# Mutating a nanobody against a LysR substrate binding domain

The target is a LysR substrate binding domain protein from Mycolicibacterium.

Target sequence: MMRYVPVASPGFVARHLPDGFTARAAAAAPSLAWNRADGLQDMLVRKAFRRNISRPVHYVPTADGFGAAVHAGLGWGMFPADLAADTLADGSFVRISDIHLDVPLYWQCWKLDSPLLDRLTEAVLAARGRTTE

Starting nanobody, numbered sequentially along the chain: QVQLQESGGGLVQAGGSLRLSCAASGSISDFNLHGWYRQAPGKQREFVAISLKRYTEYAGSVKGRFTISRDNAKNTVYLQMNSLEPEDTAVYYCNVFMNGKHYWGQGTQVTVSA

A model of the two together, with the target as the first chain:
Amino acid sequence: MMRYVPVASPGFVARHLPDGFTARAAAAAPSLAWNRADGLQDMLVRKAFRRNISRPVHYVPTADGFGAAVHAGLGWGMFPADLAADTLADGSFVRISDIHLDVPLYWQCWKLDSPLLDRLTEAVLAARGRTTE
Amino acid sequence: QVQLQESGGGLVQAGGSLRLSCAASGSISDFNLHGWYRQAPGKQREFVAISLKRYTEYAGSVKGRFTISRDNAKNTVYLQMNSLEPEDTAVYYCNVFMNGKHYWGQGTQVTVSA
């Protein structure tokens, strides 16, 4: 299982979440998704608010691009908790909710269309051993 | 329990300086997103400055004139406001963003006379 947490830049919070991460904010604030098959942002919103909420989406199908888009304040996104640990610790990213998603690791691989991210995912799994947490 | 108390507001002439303080209580730390917002009469509350750990960001209208900082020993966040202009007149609010929610102080009035 891989844990995903919702993150954004501090600047994104100031501009797009002035009243917090509410259902109204989720409808207006841009989200980032890997591709059209990436449903993690929809799942988080459904878990938080118990209904589907349509919202602006930017698609960013690379690991470097996705992180850069969050950092630049283009949207909030779902990040593996372990990969976000350094950015949360140094303040580059902020958790926008205490809700998380636990996702089977093989589901993450099928949503990725990039060989580079596949290799990164495999390296993270091999180095961490986190499937037994 | 989150509690925020602003101080340091007042009347100052254009070109002058003020330093606002925000004392935080309870479980608030430098791991939380701190900020300053302001609201002028008849306007919506607007972002001024934010800080989280070493990260800072400023509204374009105050960049280069205002500085946000933190004293961890006192659990206090500051806003140093230099080269003040009449357009900076507003109620200034201290803020913490935690787990998707904003927490606000009661505000301190800053008035800049021409």

Every structure and binding effect described here is computed, not measured.

## CDR2 and the neighboring hydrophobic contacts

The first step is Leu52Ile + Glu57Asp in the binder's CDR2. Leu52 rests against target Gly91, and Glu57 forms a salt bridge with target Arg15. Predicted affinity rises, making this variant the incumbent, the design that subsequent mutations build on. Asp57 keeps the bridge, while Ile52 touches target Pro10 as well as Gly91. The branched side chain may fit more snugly, though either mutation could be responsible.

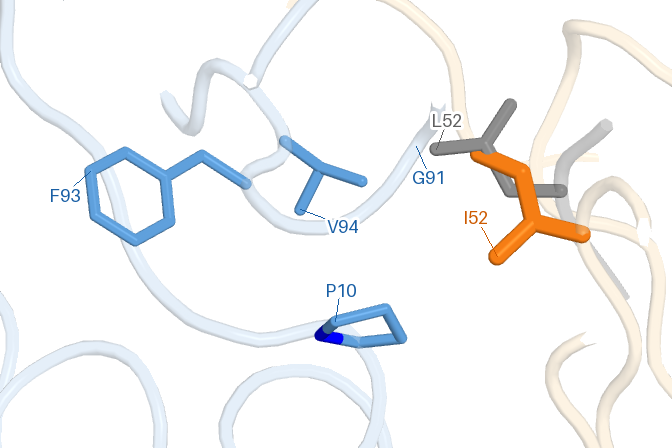
Leu52Ile, with the old side chain gray, the new one orange, and target Pro10, Gly91, Phe93 and Val94 blue. Here and below, any dashes link polar atoms that lie close in one sampled model; the description keeps to bonds found in a majority of the models.

Asp57Trp + Phe97Leu changes that bridging residue and a CDR3 ring lying against target Val13 and Ile96. The pair is expected to hurt badly. No reliable pose emerges, but losing a charge pair while shrinking a hydrophobic contact is a plausible cause.

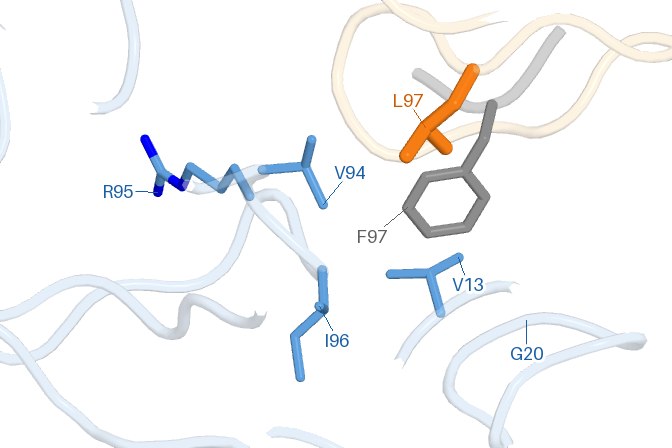
Phe97Leu, overlaid on the earlier pose, near target Val13, Val94 and Ile96.

In Lys53Leu + Gly100Val, the lysine leans on target Asp90, while the glycine only grazes target Gly20, Phe21 and Arg95 through Ser97. The change is predicted to be harmless but no gain, so the incumbent stays. Leu53 still meets Asp90 and Val100 covers Arg95 through Ser97, but binder Phe97 loses Ile96 and Asn99 loses target Asp98. Gains and losses may cancel.

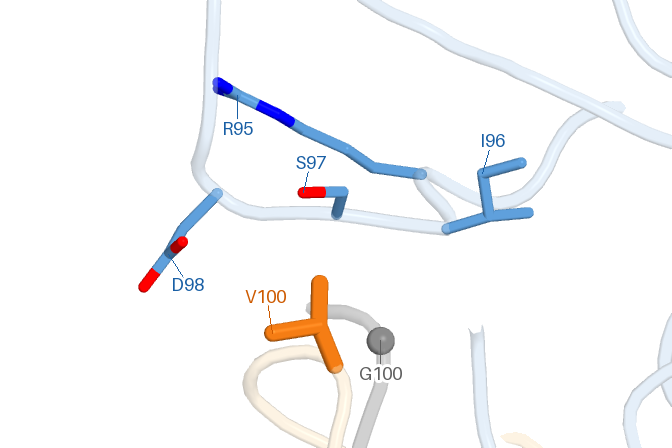
Gly100Val beside target Arg95 through Asp98.

## Around target Pro10

Leu33Phe + Tyr55Gln replaces two residues touching target Pro10; Leu33, in CDR1, also reaches target Val13. Predicted affinity hardly moves, and neither mutation is kept. Phe33 retains both partners and binder Tyr37 picks up target Ala14, whereas Gln55 finds no lasting contact and CDR3 sheds some of its own. This looks like another even trade.

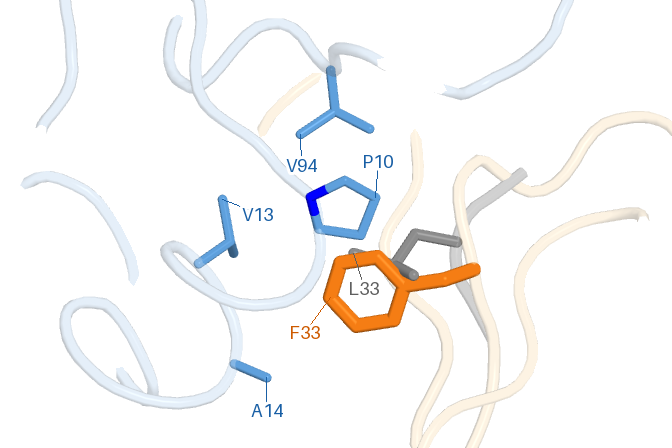
Leu33Phe with target Pro10, Val13, Ala14 and Val94.

Ile50Val + Ile52Leu alters two CDR2 residues that share target Pro10, with Ile50 also on target Ala14 and Ile52 on Gly91. The variant is predicted to bind much more weakly. Val50 holds only Ala14, while Leu52 keeps both partners. Uncovering Pro10 by removing one carbon may be costly, but the reversion at 52 could contribute too.

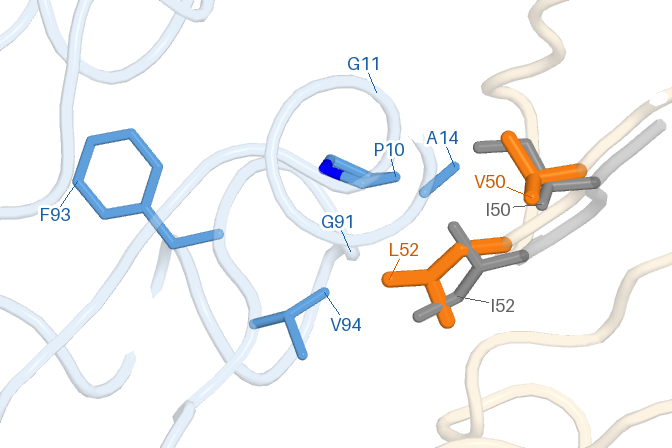
Ile50Val + Ile52Leu near target Pro10, Ala14 and Gly91.

## CDR1, CDR3 and the backbone hydrogen bonds

Leu33Tyr + Asn99Pro swaps the leucine on target Pro10 and Val13 and the CDR3 asparagine on target Asp98. It is predicted to destabilize the complex severely, and the binder cannot be placed with confidence. Since phenylalanine is tolerated at 33, ring size alone seems an unlikely cause; a buried hydroxyl or a proline-distorted loop might be.

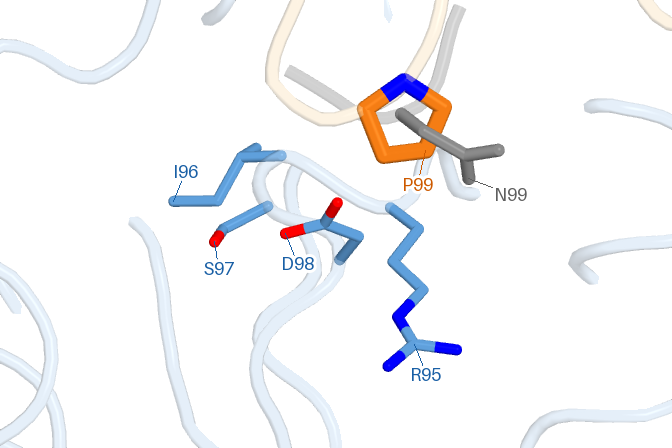
Asn99Pro alongside target Arg95 through Asp98.

Next comes Phe31Leu + His102Ile. In CDR1, Phe31 just brushes target Ala89; in CDR3, His102 hydrogen bonds to the backbone of target Leu17 and Pro18 and lies against Pro18 and Asp19. Predicted affinity falls sharply. Leu31 stays peripheral, Ile102 keeps the packing but cannot make those hydrogen bonds, and binder Asp57 loses its salt bridge. The missing polar interactions are the likeliest explanation.

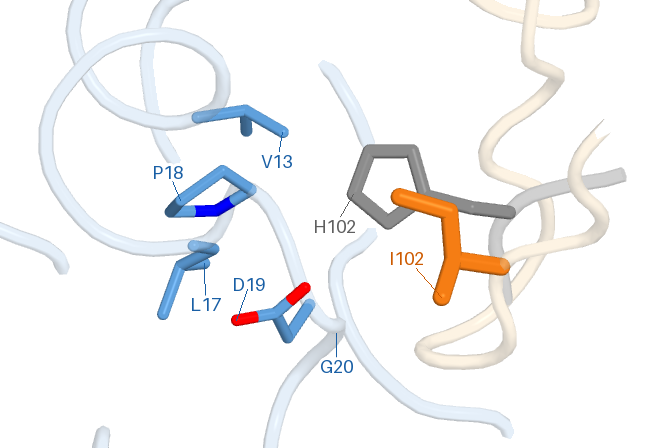
His102Ile with target Leu17, Pro18 and Asp19.

Tyr58Ala + Gly100Trp changes a CDR2 residue whose backbone hydrogen bonds to target Arg15, plus the glycine skimming target Arg95 through Ser97. This is predicted to be very harmful. There is no trustworthy pose to inspect: tryptophan may be too bulky, or Tyr58's ring may help position its backbone.

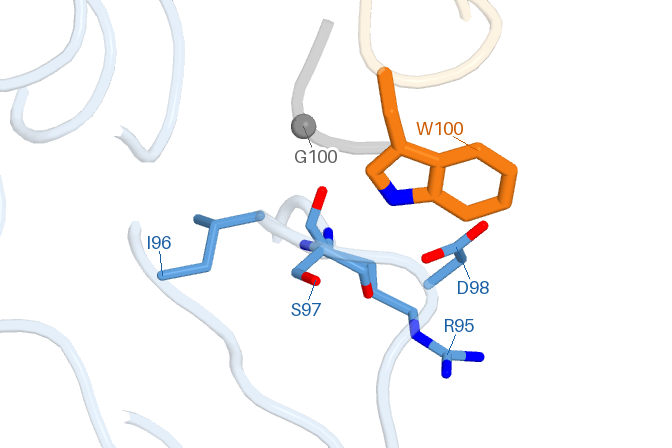
Gly100Trp next to target Arg95 through Asp98.

Leu33Pro + Tyr58Ile revisits the leucine on target Pro10 and Val13 and the tyrosine bonded to target Arg15. Predicted affinity drops steeply, leaving the binding geometry uncertain. Proline removes a backbone NH and could disturb the local fold, although both Tyr58 replacements now accompany large losses.

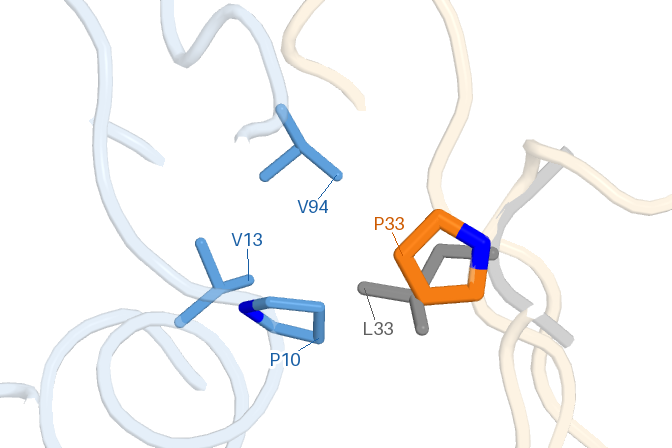
Leu33Pro near target Pro10, Val13 and Val94.

## Along target Asp90 to Asp98

Tyr55Ile + Gly100Ser replaces the CDR2 tyrosine on target Pro10 and the loosely engaged CDR3 glycine. The pair is predicted to stabilize the complex and joins the incumbent. Ile55 settles against target Gly91 and Ser92. Ser100 hydrogen bonds to target Asp98 and the backbone of Arg95 and Ser97, and framework Arg45 gains a salt bridge with target Asp19. Fuller coverage of this stretch probably outweighs binder Asn99 losing Asp98, though neither mutation is tested alone.

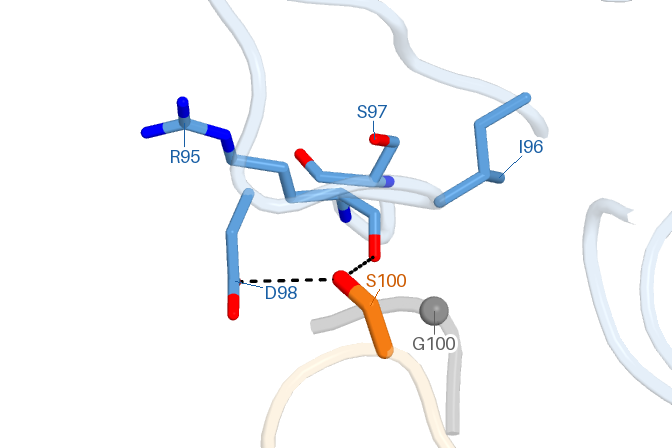
Gly100Ser with target Arg95 through Asp98.

Lys53Phe + Asp57Glu changes the binder's partners for target Asp90 and Arg15, respectively. It is expected to hurt greatly, and yields no dependable pose. Glu57 makes the salt bridge in the starting design, so suspicion leans toward the bulky ring beside acidic Asp90, without clearing the glutamate.

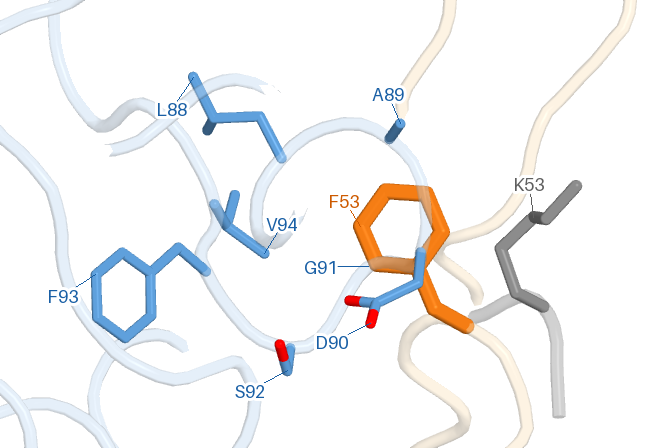
Lys53Phe, overlaid on the earlier pose, near target Ala89, Asp90 and Gly91.

Thr56Ile mutates a CDR2 residue with no persistent target contact. Predicted affinity is essentially unchanged, so the incumbent keeps threonine. Ile56 finds no partner either, which suggests that added hydrophobicity does little outside the interface.

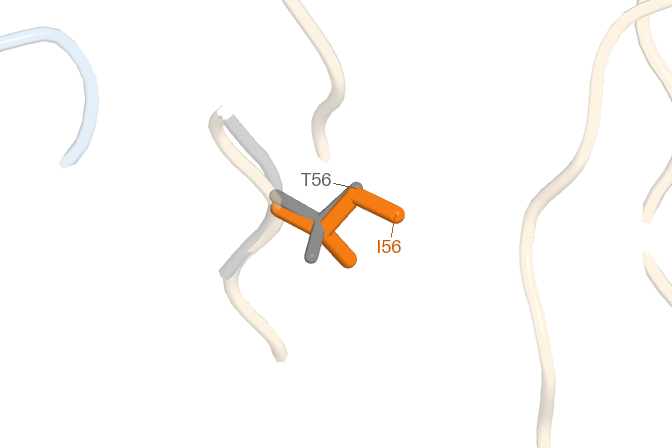
Thr56Ile, with no target residue close enough to draw.

Ser100Val replaces the serine hydrogen bonded to target Arg95, Ser97 and Asp98. The variant is predicted to bind more tightly and becomes the incumbent. Val100 gives up those bonds and nestles against target Ile96 and Ser97. Nonpolar packing may be worth more here than hydrogen bonds that compete with water. Valine's earlier neutral showing could reflect the accompanying Lys53Leu or the different residue at 55.

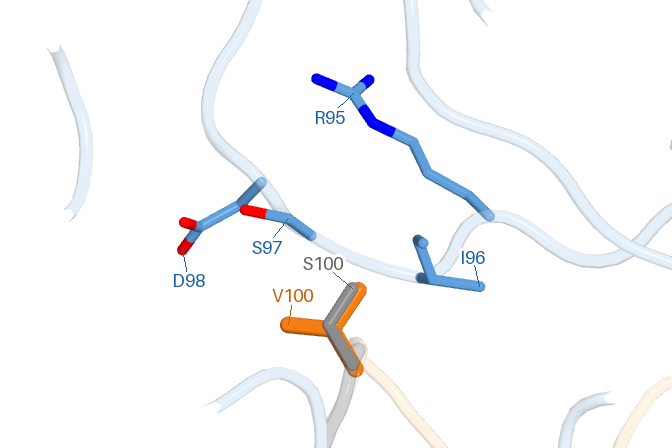
Ser100Val beside target Arg95 through Asp98.

Lys53Asp + Phe97Leu alters the lysine on target Asp90 and the ring now resting on target Val13 and Val94. It is predicted to be highly harmful, with no convincing placement of the binder. Asp53 could repel Asp90, and leucine may underfill the ring's space; Phe97Leu appears in two large losses, but never alone.

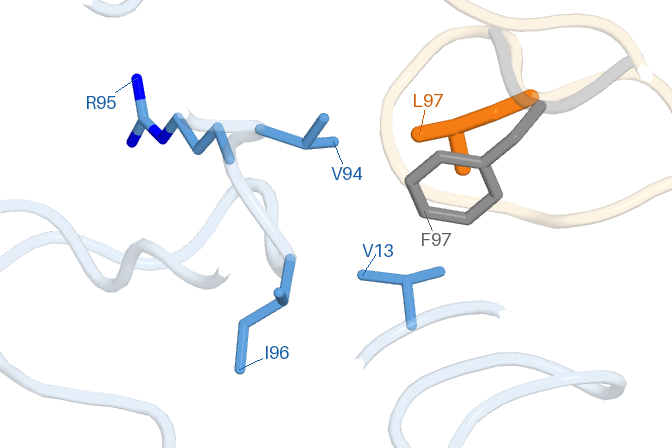
Phe97Leu among target Val13, Val94, Arg95 and Ile96.

Leu33Tyr + Val100Asn exchanges the leucine on target Pro10 and Val13 and the valine on target Ile96 and Ser97. Predicted affinity falls a long way, and the modelled pose is too uncertain to show why. Both mutations add polar groups that may lack suitable partners.

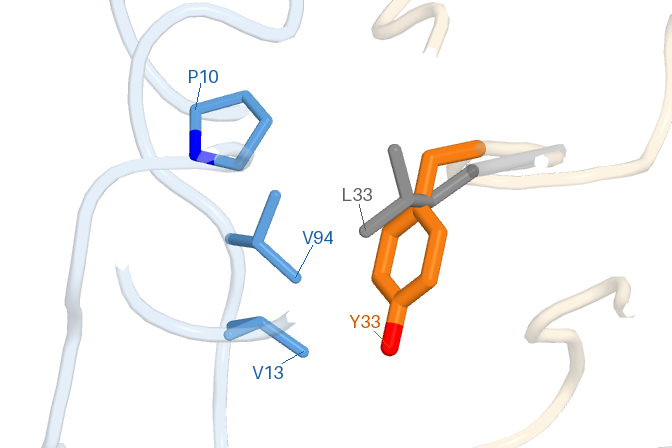
Leu33Tyr, overlaid on the earlier pose, with target Pro10, Val13 and Val94.

## The whole interface

The best design carries Leu52Ile + Tyr55Ile + Glu57Asp + Gly100Val. It is predicted to bind far more tightly than the starting nanobody, with a confidently modelled interface.

Final sequence: QVQLQESGGGLVQAGGSLRLSCAASGSISDFNLHGWYRQAPGKQREFVAISIKRITDYAGSVKGRFTISRDNAKNTVYLQMNSLEPEDTAVYYCNVFMNVKHYWGQGTQVTVSA

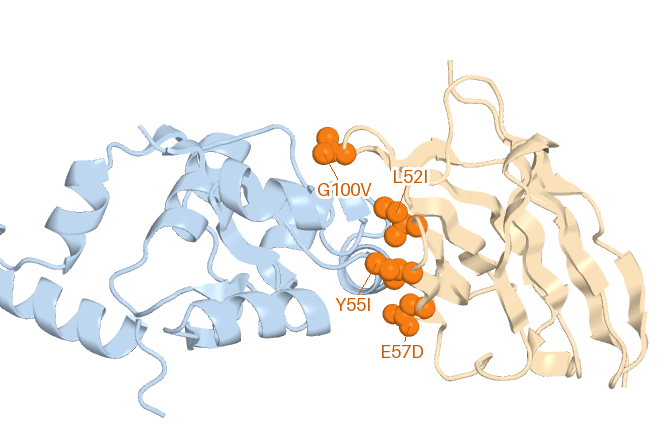
The final complex, with the target pale blue, the binder pale orange and side chains that differ from the start as orange spheres.

The predictions favor closely fitted hydrophobic side chains over target Pro10, Val13, Ala14 and Val94, supplied by binder Leu33, Ile50, Ile52 and Phe97 with framework Tyr37 and Phe47. Compact branched residues extend that surface: Ile55 on target Gly91 and Ser92, and Val100 on target Ile96 and Ser97. Valine over serine at 100 is the only gain traced to a single mutation.

They also favor keeping the polar anchors: an acidic residue at 57 and the Tyr58 backbone for target Arg15, and His102 for the backbone of target Leu17 and Pro18. Lysine suits position 53 beside target Asp90, where leucine also appears tolerable.

The warnings all come from paired mutations, so individual blame is tentative. The predictions argue against shrinking Ile50 or Phe97, removing the charge at 57, or replacing Tyr58 or His102. They likewise disfavor proline at 33 or 99, tyrosine at 33, phenylalanine or aspartate at 53, and tryptophan or asparagine at 100.